# Reshaping a minibinder for a Lactococcus DUF3892 protein

The starting design is a helical minibinder of 93 residues with no settled way of sitting on its target, a DUF3892 domain-containing protein from Lactococcus. Every structure and binding effect described here is computed rather than measured.

Target sequence: MAYRITHIHLSTSPAKSPMQIKEVKLEGGAIETAAEVAYFIGLGCEYYYVSPKGTLSYVESVHQQIKPPYIRSIHRAVGSDELCQLPLF

Starting binder: SSSRAADALHRIEEGGGEIGIEEAIEAARAFAEVARRGPPERARVVARFFAALARRLSPEDKREFIERVMRPFFEEFRLEVTFEELAEEVLSQ

In silico complex, binder last:
């Protein structure tokens, strides 16, 4: 099953890095932390978002040695990550 | 700022190999809380995670984890059919 991310919650605004995404809101209203999403991706869950242009893009996890993992768009855009452009909550 | 569930899983993933029963119980309880606040279907994902944890336990610890942790969780979320399937898979490995 694929889960749509509709909104993000940032530790600091404006976001300069996807590492600043603390939480996401899913279609239907459920809220998950970025680390939880990252680990659910590792368990085989798929997450996606809809870009401002209406394009679907999947989310990938980035796992770090000591720090909790974070999430980012699989579509590696120049400049800021597309996930950081989602509506804030 | 990070959730207890994510922290517990991070430590388990870094270790690899066989894990202890207490570590598995701690992770399972944290993820049960995630299931309670998540979308309705999230419990099925968490249930599969519990089976994955159980596979990393010793044979004796598998049985304890299945009965003390998995069964109550699957009953809470009305996953009894899924419980029987996953418990059999875990014990066969």
């Amino acid at each position: 099953m694929a889960y749509r991310i509709t909104h993000i919650h940032l530790s600091t605004s404006p976001a300069k890095s996807p590492m600043q995404i603390k939480e996401v809101k899913l279609e239907g209203g459920a809220i998950e932390t970025a680390a939880e999403v990252a680990y659910f991706i590792g368990l085989g869950c798929e997450y996606y978002y809809v870009s401002p242009k209406g394009t679907l893009s999947y989310v990938e996890s980035v796992h770090q040695q000591i720090k909790p993992p974070y999430i980012r768009s699989i579509h590696r855009a120049v400049g800021s990550d597309e996930l950081c452009q989602l509506p804030l909550f | 700022s990070s959730s207890r569930a994510a922290d517990a899983l991070h430590r388990i993933e870094e270790g690899g190999g066989e894990i202890g029963i207490e570590e598995a119980i701690e992770a399972a309880r944290a993820f049960a809380e995630v299931a309670r606040r998540g979308p309705p279907e999230r419990a099925r994902v968490v249930a599969r995670f519990f089976a994955a944890l159980a596979r990393r336990l010793s044979p004796e610890d598998k049985r304890e984890f299945i009965e003390r942790v998995m069964r109550p969780f699957f009953e809470e979320f009305r996953l009894e059919v899924t419980f029987e399937e996953l418990a059999e898979e875990v014990l066969s490995q």

Each variant is built from the best design so far, called the parent, and compared with it. Replacements are always in the binder.

## Serine 3 to leucine, leucine 9 to tyrosine

Does this pair compromise binding? Yes, predicted binding suffers. Ser3, in the opening loop, trades its hydroxyl for a greasy side chain, while Leu9 in helix 1 becomes aromatic. Neither parent nor variant docks reliably, so contacts cannot explain the loss.

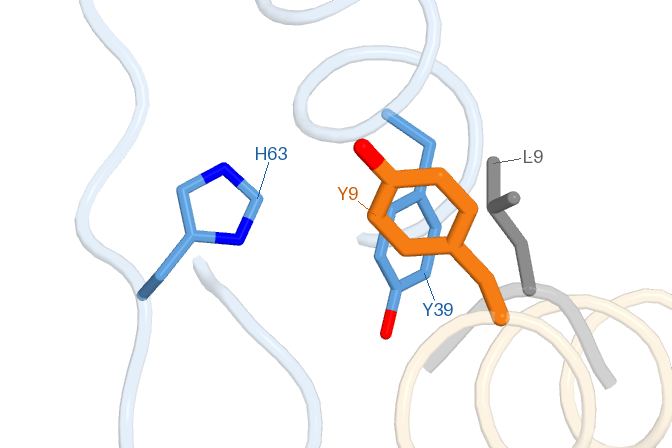
Leucine 9 to tyrosine near target Tyr39 and His63, with the old side chain gray, the new one orange and target residues blue. Throughout, dashed lines are the polar contacts of just the one model drawn; only those that persist from model to model count as bonds in the text.

## Histidine 10 to isoleucine, glycine 16 to alanine

Do these replacements improve binding to the target? No, they are predicted to make it worse. Isoleucine removes a polar ring from helix 1, and alanine restricts a flexible loop position. The binder's placement stays uncertain.

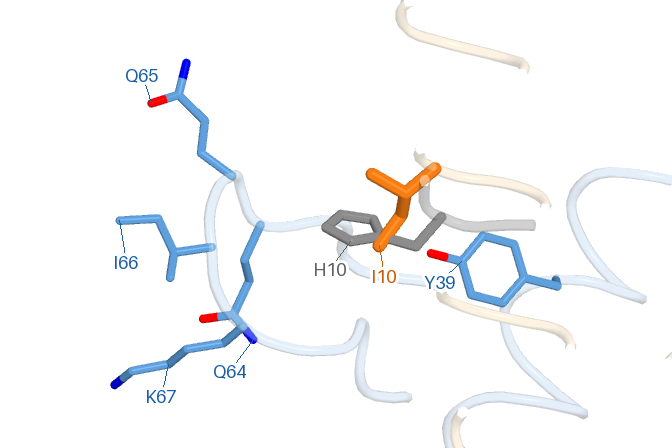
Histidine 10 to isoleucine, with target Tyr39 and Gln64 through Lys67.

## Serine 3 to histidine, phenylalanine 49 to valine

Would this combination hurt how the binder sticks? Yes, it is predicted to hurt. The opening loop gains a ring, while helix 3 loses a large aromatic surface. There is still no dependable complex, and either change could be responsible.

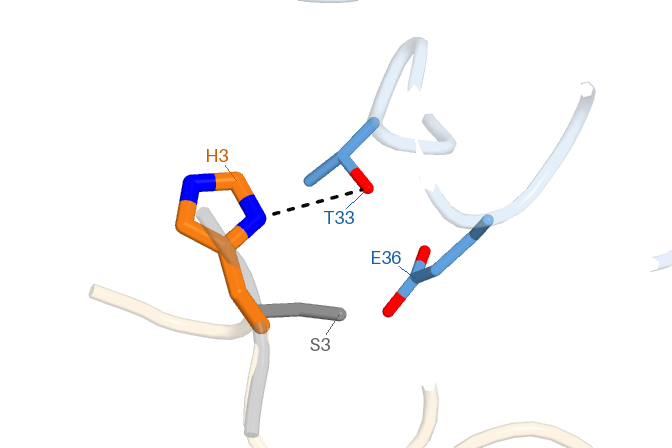
Serine 3 to histidine, with target Thr33 and Glu36.

## Histidine 10 to tyrosine

Would tyrosine at position 10 strengthen the binder's grip? No, the modelled grip weakens. Tyrosine offers helix 1 a larger ring and a hydroxyl for hydrogen bonding, but this variant finds no definite seat on the target.

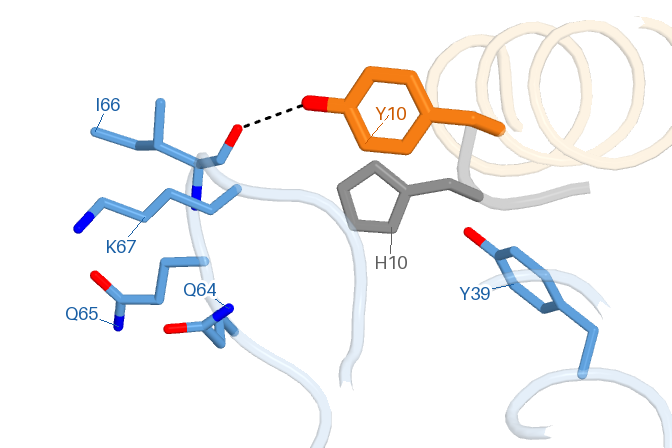
Histidine 10 to tyrosine, with target Tyr39 and Gln64 through Lys67.

## Arginine 42 to isoleucine, valine 46 to tyrosine

Would this variant bind more weakly than the parent, or more strongly? More weakly, by prediction. A loop loses a positive charge and helix 3 gains a bulky ring. The docking remains too uncertain to suggest a cause.

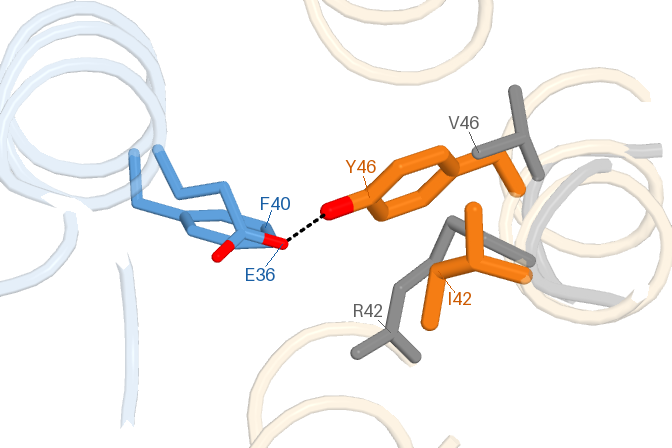
Arginine 42 to isoleucine and valine 46 to tyrosine near target Glu36 and Phe40, with the old binder laid onto the new pose.

## Alanine 6 to glutamate, valine 45 to arginine

Is adding these two charges harmful or helpful? Harmful, the prediction suggests. Small nonpolar side chains in helices 1 and 3 become long charged ones, and no clear binding arrangement emerges.

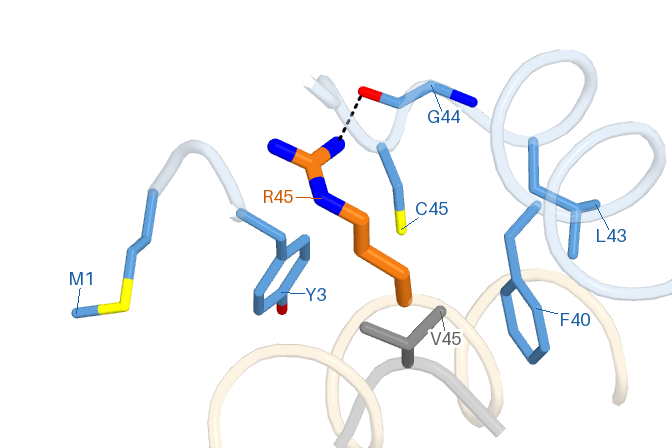
Valine 45 to arginine, with target residues including Phe40, Leu43 and Cys45.

## Leucine 9 to arginine, valine 46 to alanine

Do arginine at 9 and alanine at 46 compromise binding? Yes, computed binding is worse. Both reduce hydrophobic character, in helices 1 and 3 respectively, but there are no trustworthy contacts to interpret. The starting design remains the parent.

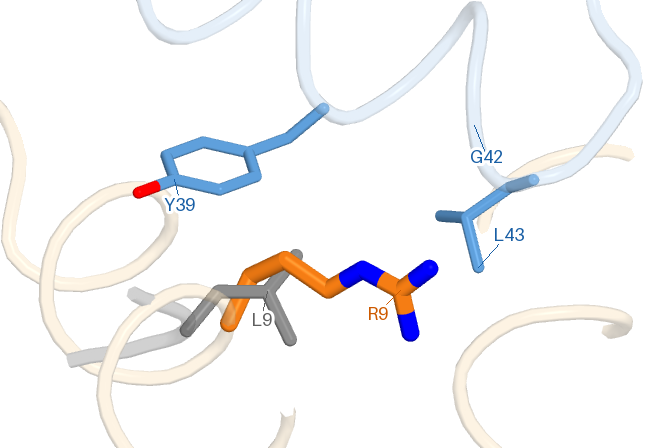
Leucine 9 to arginine, with target Tyr39, Gly42 and Leu43.

## Histidine 10 to tyrosine, glutamate 41 to leucine

Does this pairing improve binding? Yes, predicted binding improves greatly, and the binder now takes a defined position. Its Tyr10 hydrogen-bonds to the backbone of target Ala35 and Tyr39, and nestles against both residues as well as His63 and Pro69. Binder Leu41, in a loop, rests on target Phe40.

Tyr10 alone fares worse than the start, so Leu41 makes the difference here. Plausibly, leucine suits the nonpolar ring of Phe40 better than a charged glutamate does, helping the binder settle where Tyr10 can contribute. Leu41 is not tested alone, and both replacements carry forward.

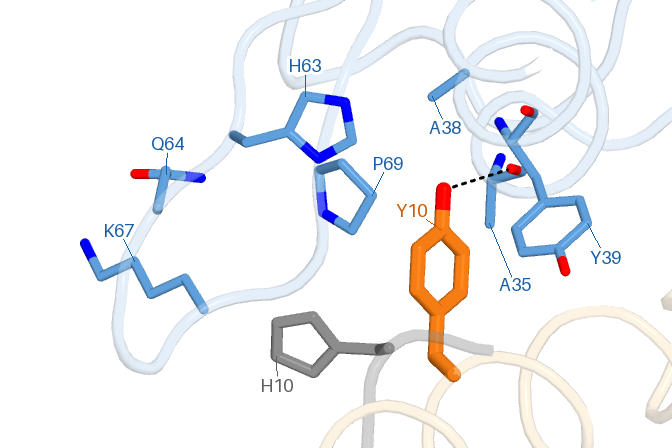
Histidine 10 to tyrosine among target residues including Ala35, Tyr39, His63 and Pro69.

## Valine 34 to arginine

Would arginine at 34 hurt how the binder sticks? Yes, it is expected to hurt. Val34, in helix 2, lies against target Glu36 and Phe40. Arginine still touches Phe40, and adds a salt bridge to target Glu32 and hydrogen bonds to Tyr3 and Tyr47.

However, the binder shifts: its Tyr10 loses both hydrogen bonds to the target backbone, and its Ala6 leaves target Ala35. The new polar contacts apparently fail to repay those losses.

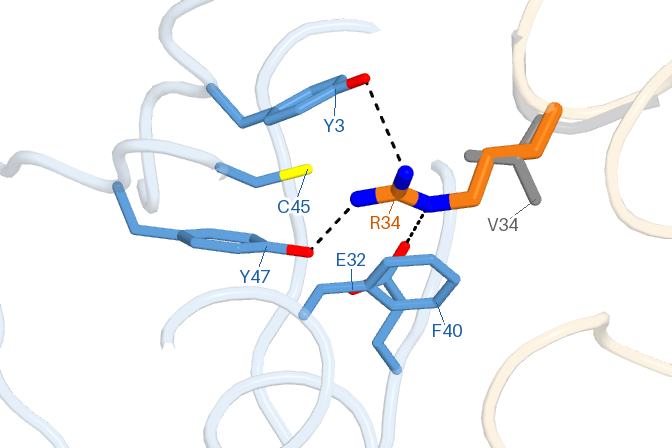
Valine 34 to arginine near target Tyr3, Glu32, Phe40 and Tyr47, with the old binder laid onto the new pose.

## Glutamate 13 to aspartate, valine 34 to leucine

Would these replacements strengthen the grip? Yes, the predicted gain is large. In helix 1, Glu13 leans on target Tyr39 and hydrogen-bonds to it, whereas the shorter aspartate only grazes it. Leu34 keeps valine's target partners, Glu36 and Phe40.

Leucine's longer reach may fill that space more snugly, though this variant cannot divide the credit between the two changes. Both join the parent.

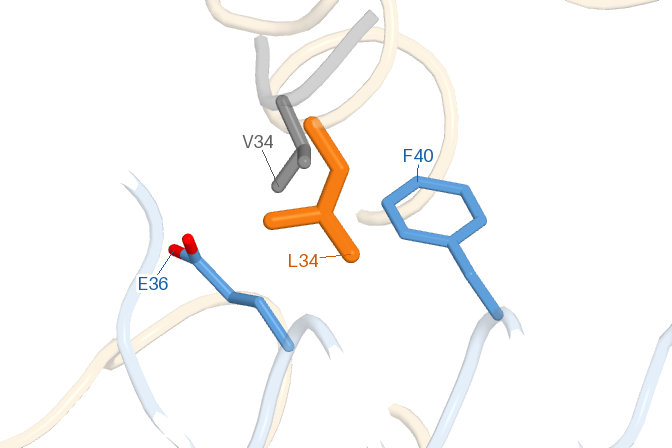
Valine 34 to leucine, with target Glu36 and Phe40.

## Arginine 42 to isoleucine, arginine 48 to tyrosine

Would binding be weaker or stronger without these arginines? Much weaker, according to the prediction. In the parent, loop residue Arg42 touches target Met1, while Arg48 in helix 3 lies against target Leu43 and hydrogen-bonds to its backbone. The variant no longer docks convincingly. Losing that hydrogen bond could matter, but neither replacement is tested separately.

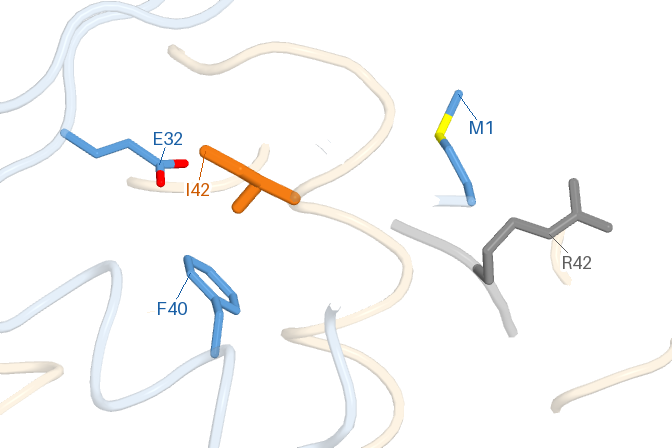
Arginine 42 to isoleucine near target Met1, Glu32 and Phe40, with the variant laid onto the parent's pose.

## Tyrosine 10 to proline, phenylalanine 49 to tryptophan

Is this pair harmful or helpful? Very harmful to modelled binding. Proline gives up Tyr10's hydrogen bonds and broad packing, merely brushing target Tyr39, and it also tends to disrupt helices. Trp49 keeps phenylalanine's contacts with target Tyr39 and Leu43 and adds a hydrogen bond to Tyr39.

Elsewhere, binder Ile12 reaches target Tyr39, but binder Ser3 and Phe31 lose target Glu36 and Phe40, respectively. Proline is the likelier culprit, though that is an inference.

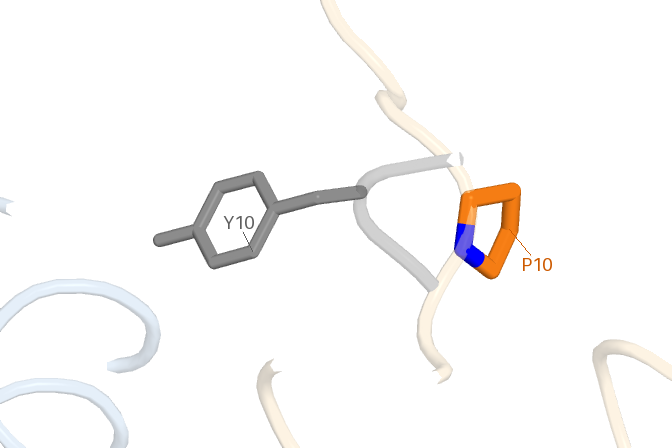
Tyrosine 10 to proline, with the old binder laid onto the new pose and no target residue close enough to draw.

## Alanine 6 to tyrosine, aspartate 13 to phenylalanine

Do two more rings on helix 1 compromise binding? Yes, predicted binding falls sharply. Ala6 fits against target Ala35 and Glu36, while Tyr6 spreads over Ala35, Tyr39 and Pro69, all partners of binder Tyr10 in the parent. Phe13, like aspartate, hardly reaches target Tyr39.

Tyr10 loses its backbone hydrogen bonds and its packing against Ala35, suggesting that the new tyrosine crowds it out.

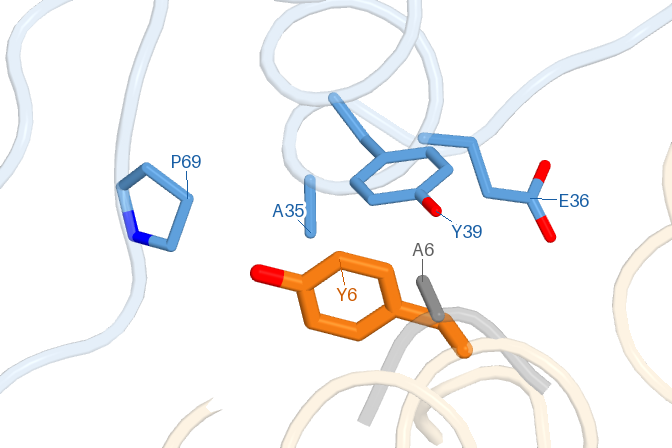
Alanine 6 to tyrosine, with target Ala35, Glu36, Tyr39 and Pro69.

## Tyrosine 10 to phenylalanine, arginine 37 to asparagine

Do these changes improve binding? No, computed binding is far worse, and the binder's position becomes uncertain. Phenylalanine keeps Tyr10's ring but lacks its hydrogen-bonding hydroxyl. In helix 2, neutral asparagine cannot reproduce Arg37's salt bridge to target Glu36. Either loss, or both, could account for the decline.

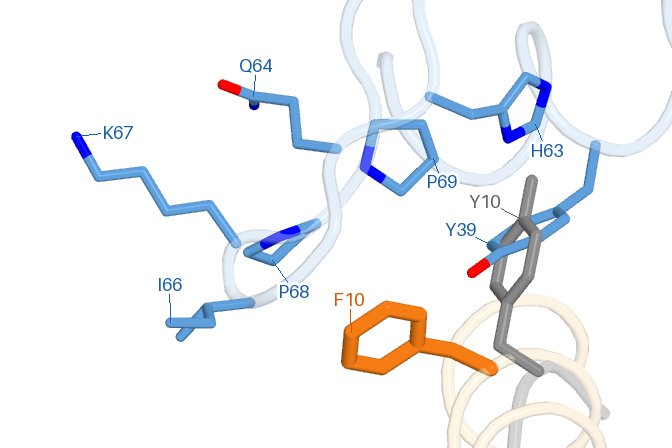
Tyrosine 10 to phenylalanine, with target residues including Tyr39, His63 and Pro69.

## Leucine 9 to methionine

Would methionine at 9 hurt how the binder sticks? Yes, it is predicted to hurt badly. Both side chains rest on target Tyr39, yet in the variant binder Phe31 loses that ring, and binder Ser3 loses its hydrogen bond and packing with target Glu36. Perhaps branched leucine holds the surrounding interface in a shape that flexible methionine does not.

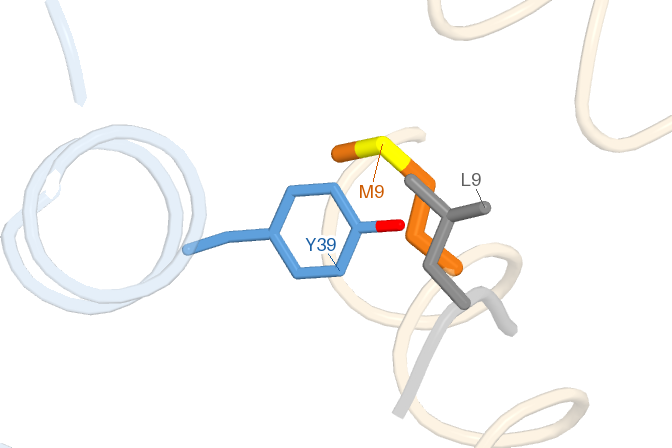
Leucine 9 to methionine beside target Tyr39.

## Phenylalanine 31 to isoleucine, leucine 34 to tyrosine

Would these helix 2 replacements strengthen the grip? No, the modelled grip is much weaker. In the parent, Phe31 spans target Tyr39, Phe40 and Leu43, and Leu34 meets Glu36 and Phe40. The variant has no reliable placement. Shrinking one side chain while enlarging the other may spoil the fit along the target helix.

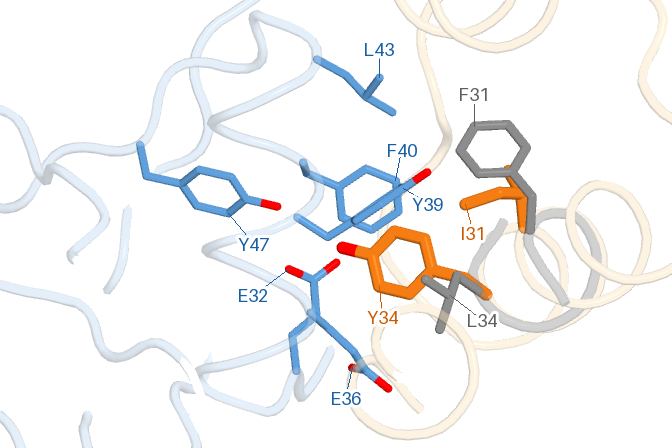
Phenylalanine 31 to isoleucine and leucine 34 to tyrosine near target Glu36, Tyr39, Phe40 and Leu43, with the variant laid onto the parent's pose.

## Leucine 34 to alanine

Would the alanine variant bind more weakly than the parent, or more strongly? Far more weakly, the prediction says. Alanine removes most of the side chain that meets target Glu36 and Phe40, and this alone unsettles the docking. That supports a substantial role for nonpolar packing at position 34.

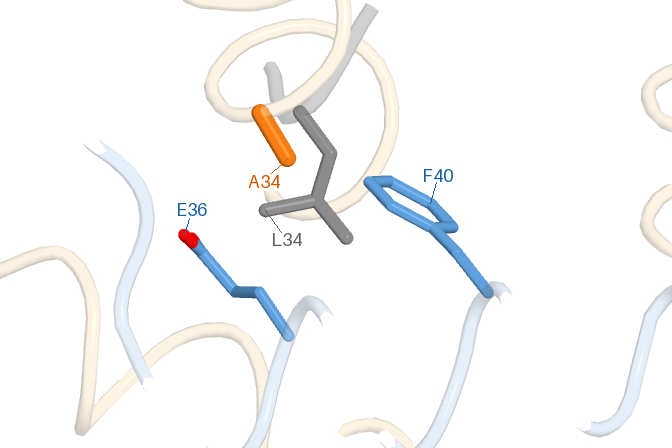
Leucine 34 to alanine, with target Glu36 and Phe40.

## Alanine 52 to lysine

Is lysine at 52 harmful or helpful? Helpful, by prediction. Ala52, in helix 3, makes no consistent contact with the target, and lysine only skims target Tyr39 and Leu43. Its long chain might cover the edge of that patch while leaving the charge in water, but such faint contacts do not really explain the gain. Lys52 carries forward.

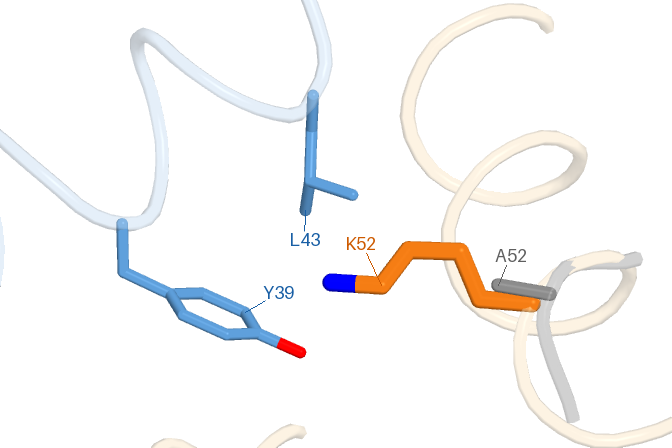
Alanine 52 to lysine, with target Tyr39 and Leu43.

## Leucine 34 to isoleucine

Does swapping leucine for its isomer compromise binding? Yes, predicted binding is worse. Both residues touch target Glu36 and Phe40, so the partners alone offer no explanation. Isoleucine, like valine, branches close to the backbone, which may suit this space less well. Leu34 stays.

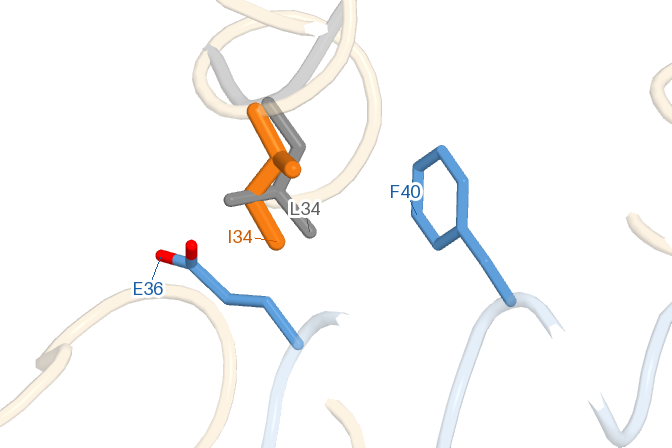
Leucine 34 to isoleucine, with target Glu36 and Phe40.

## The resulting design

The best design overall is the Lys52 variant. It carries histidine 10 to tyrosine, glutamate 13 to aspartate, valine 34 to leucine, glutamate 41 to leucine and alanine 52 to lysine. It is predicted to bind far better than the start, through a confidently modelled interface.

Final sequence: SSSRAADALYRIDEGGGEIGIEEAIEAARAFAELARRGPPLRARVVARFFAKLARRLSPEDKREFIERVMRPFFEEFRLEVTFEELAEEVLSQ

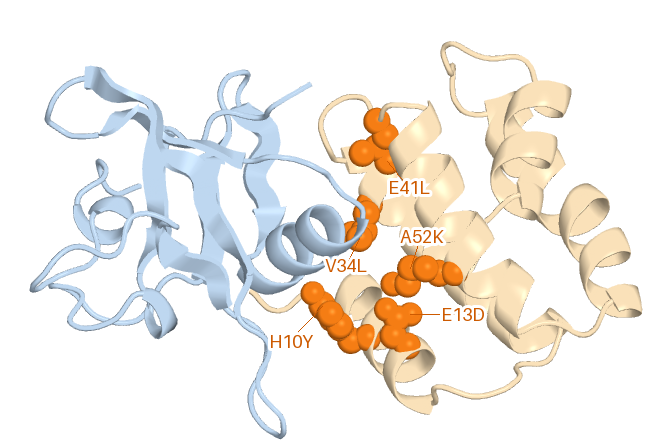
The whole final complex, with the target pale blue, the binder pale orange and side chains that differ from the start as orange spheres.

## What this target wants from a binder

The predictions favor close nonpolar coverage of the target helix bearing Tyr39, Phe40 and Leu43. Binder Leu9, Phe31, Leu34, Leu41, Val45 and Phe49 supply it. The clearest evidence concerns the leucines: leucine beats methionine at 9, alanine and isoleucine at 34, and glutamate at 41 when Tyr10 is present.

Around that patch, the favored design places polar anchors. Tyr10 and Arg48 hydrogen-bond to the target backbone, while Ser3 and Arg37 engage target Glu36, although their individual contributions are not isolated. Lysine is preferred to alanine at the rim position 52, and a short aspartate is accommodated at 13.

The predictions argue against arginine at 34 and, less directly, against bulk at 6 or stripping Tyr10 of its ring or hydroxyl. Above all, they discourage adding contacts at the cost of displacing existing ones, or treating similar hydrophobic side chains as interchangeable.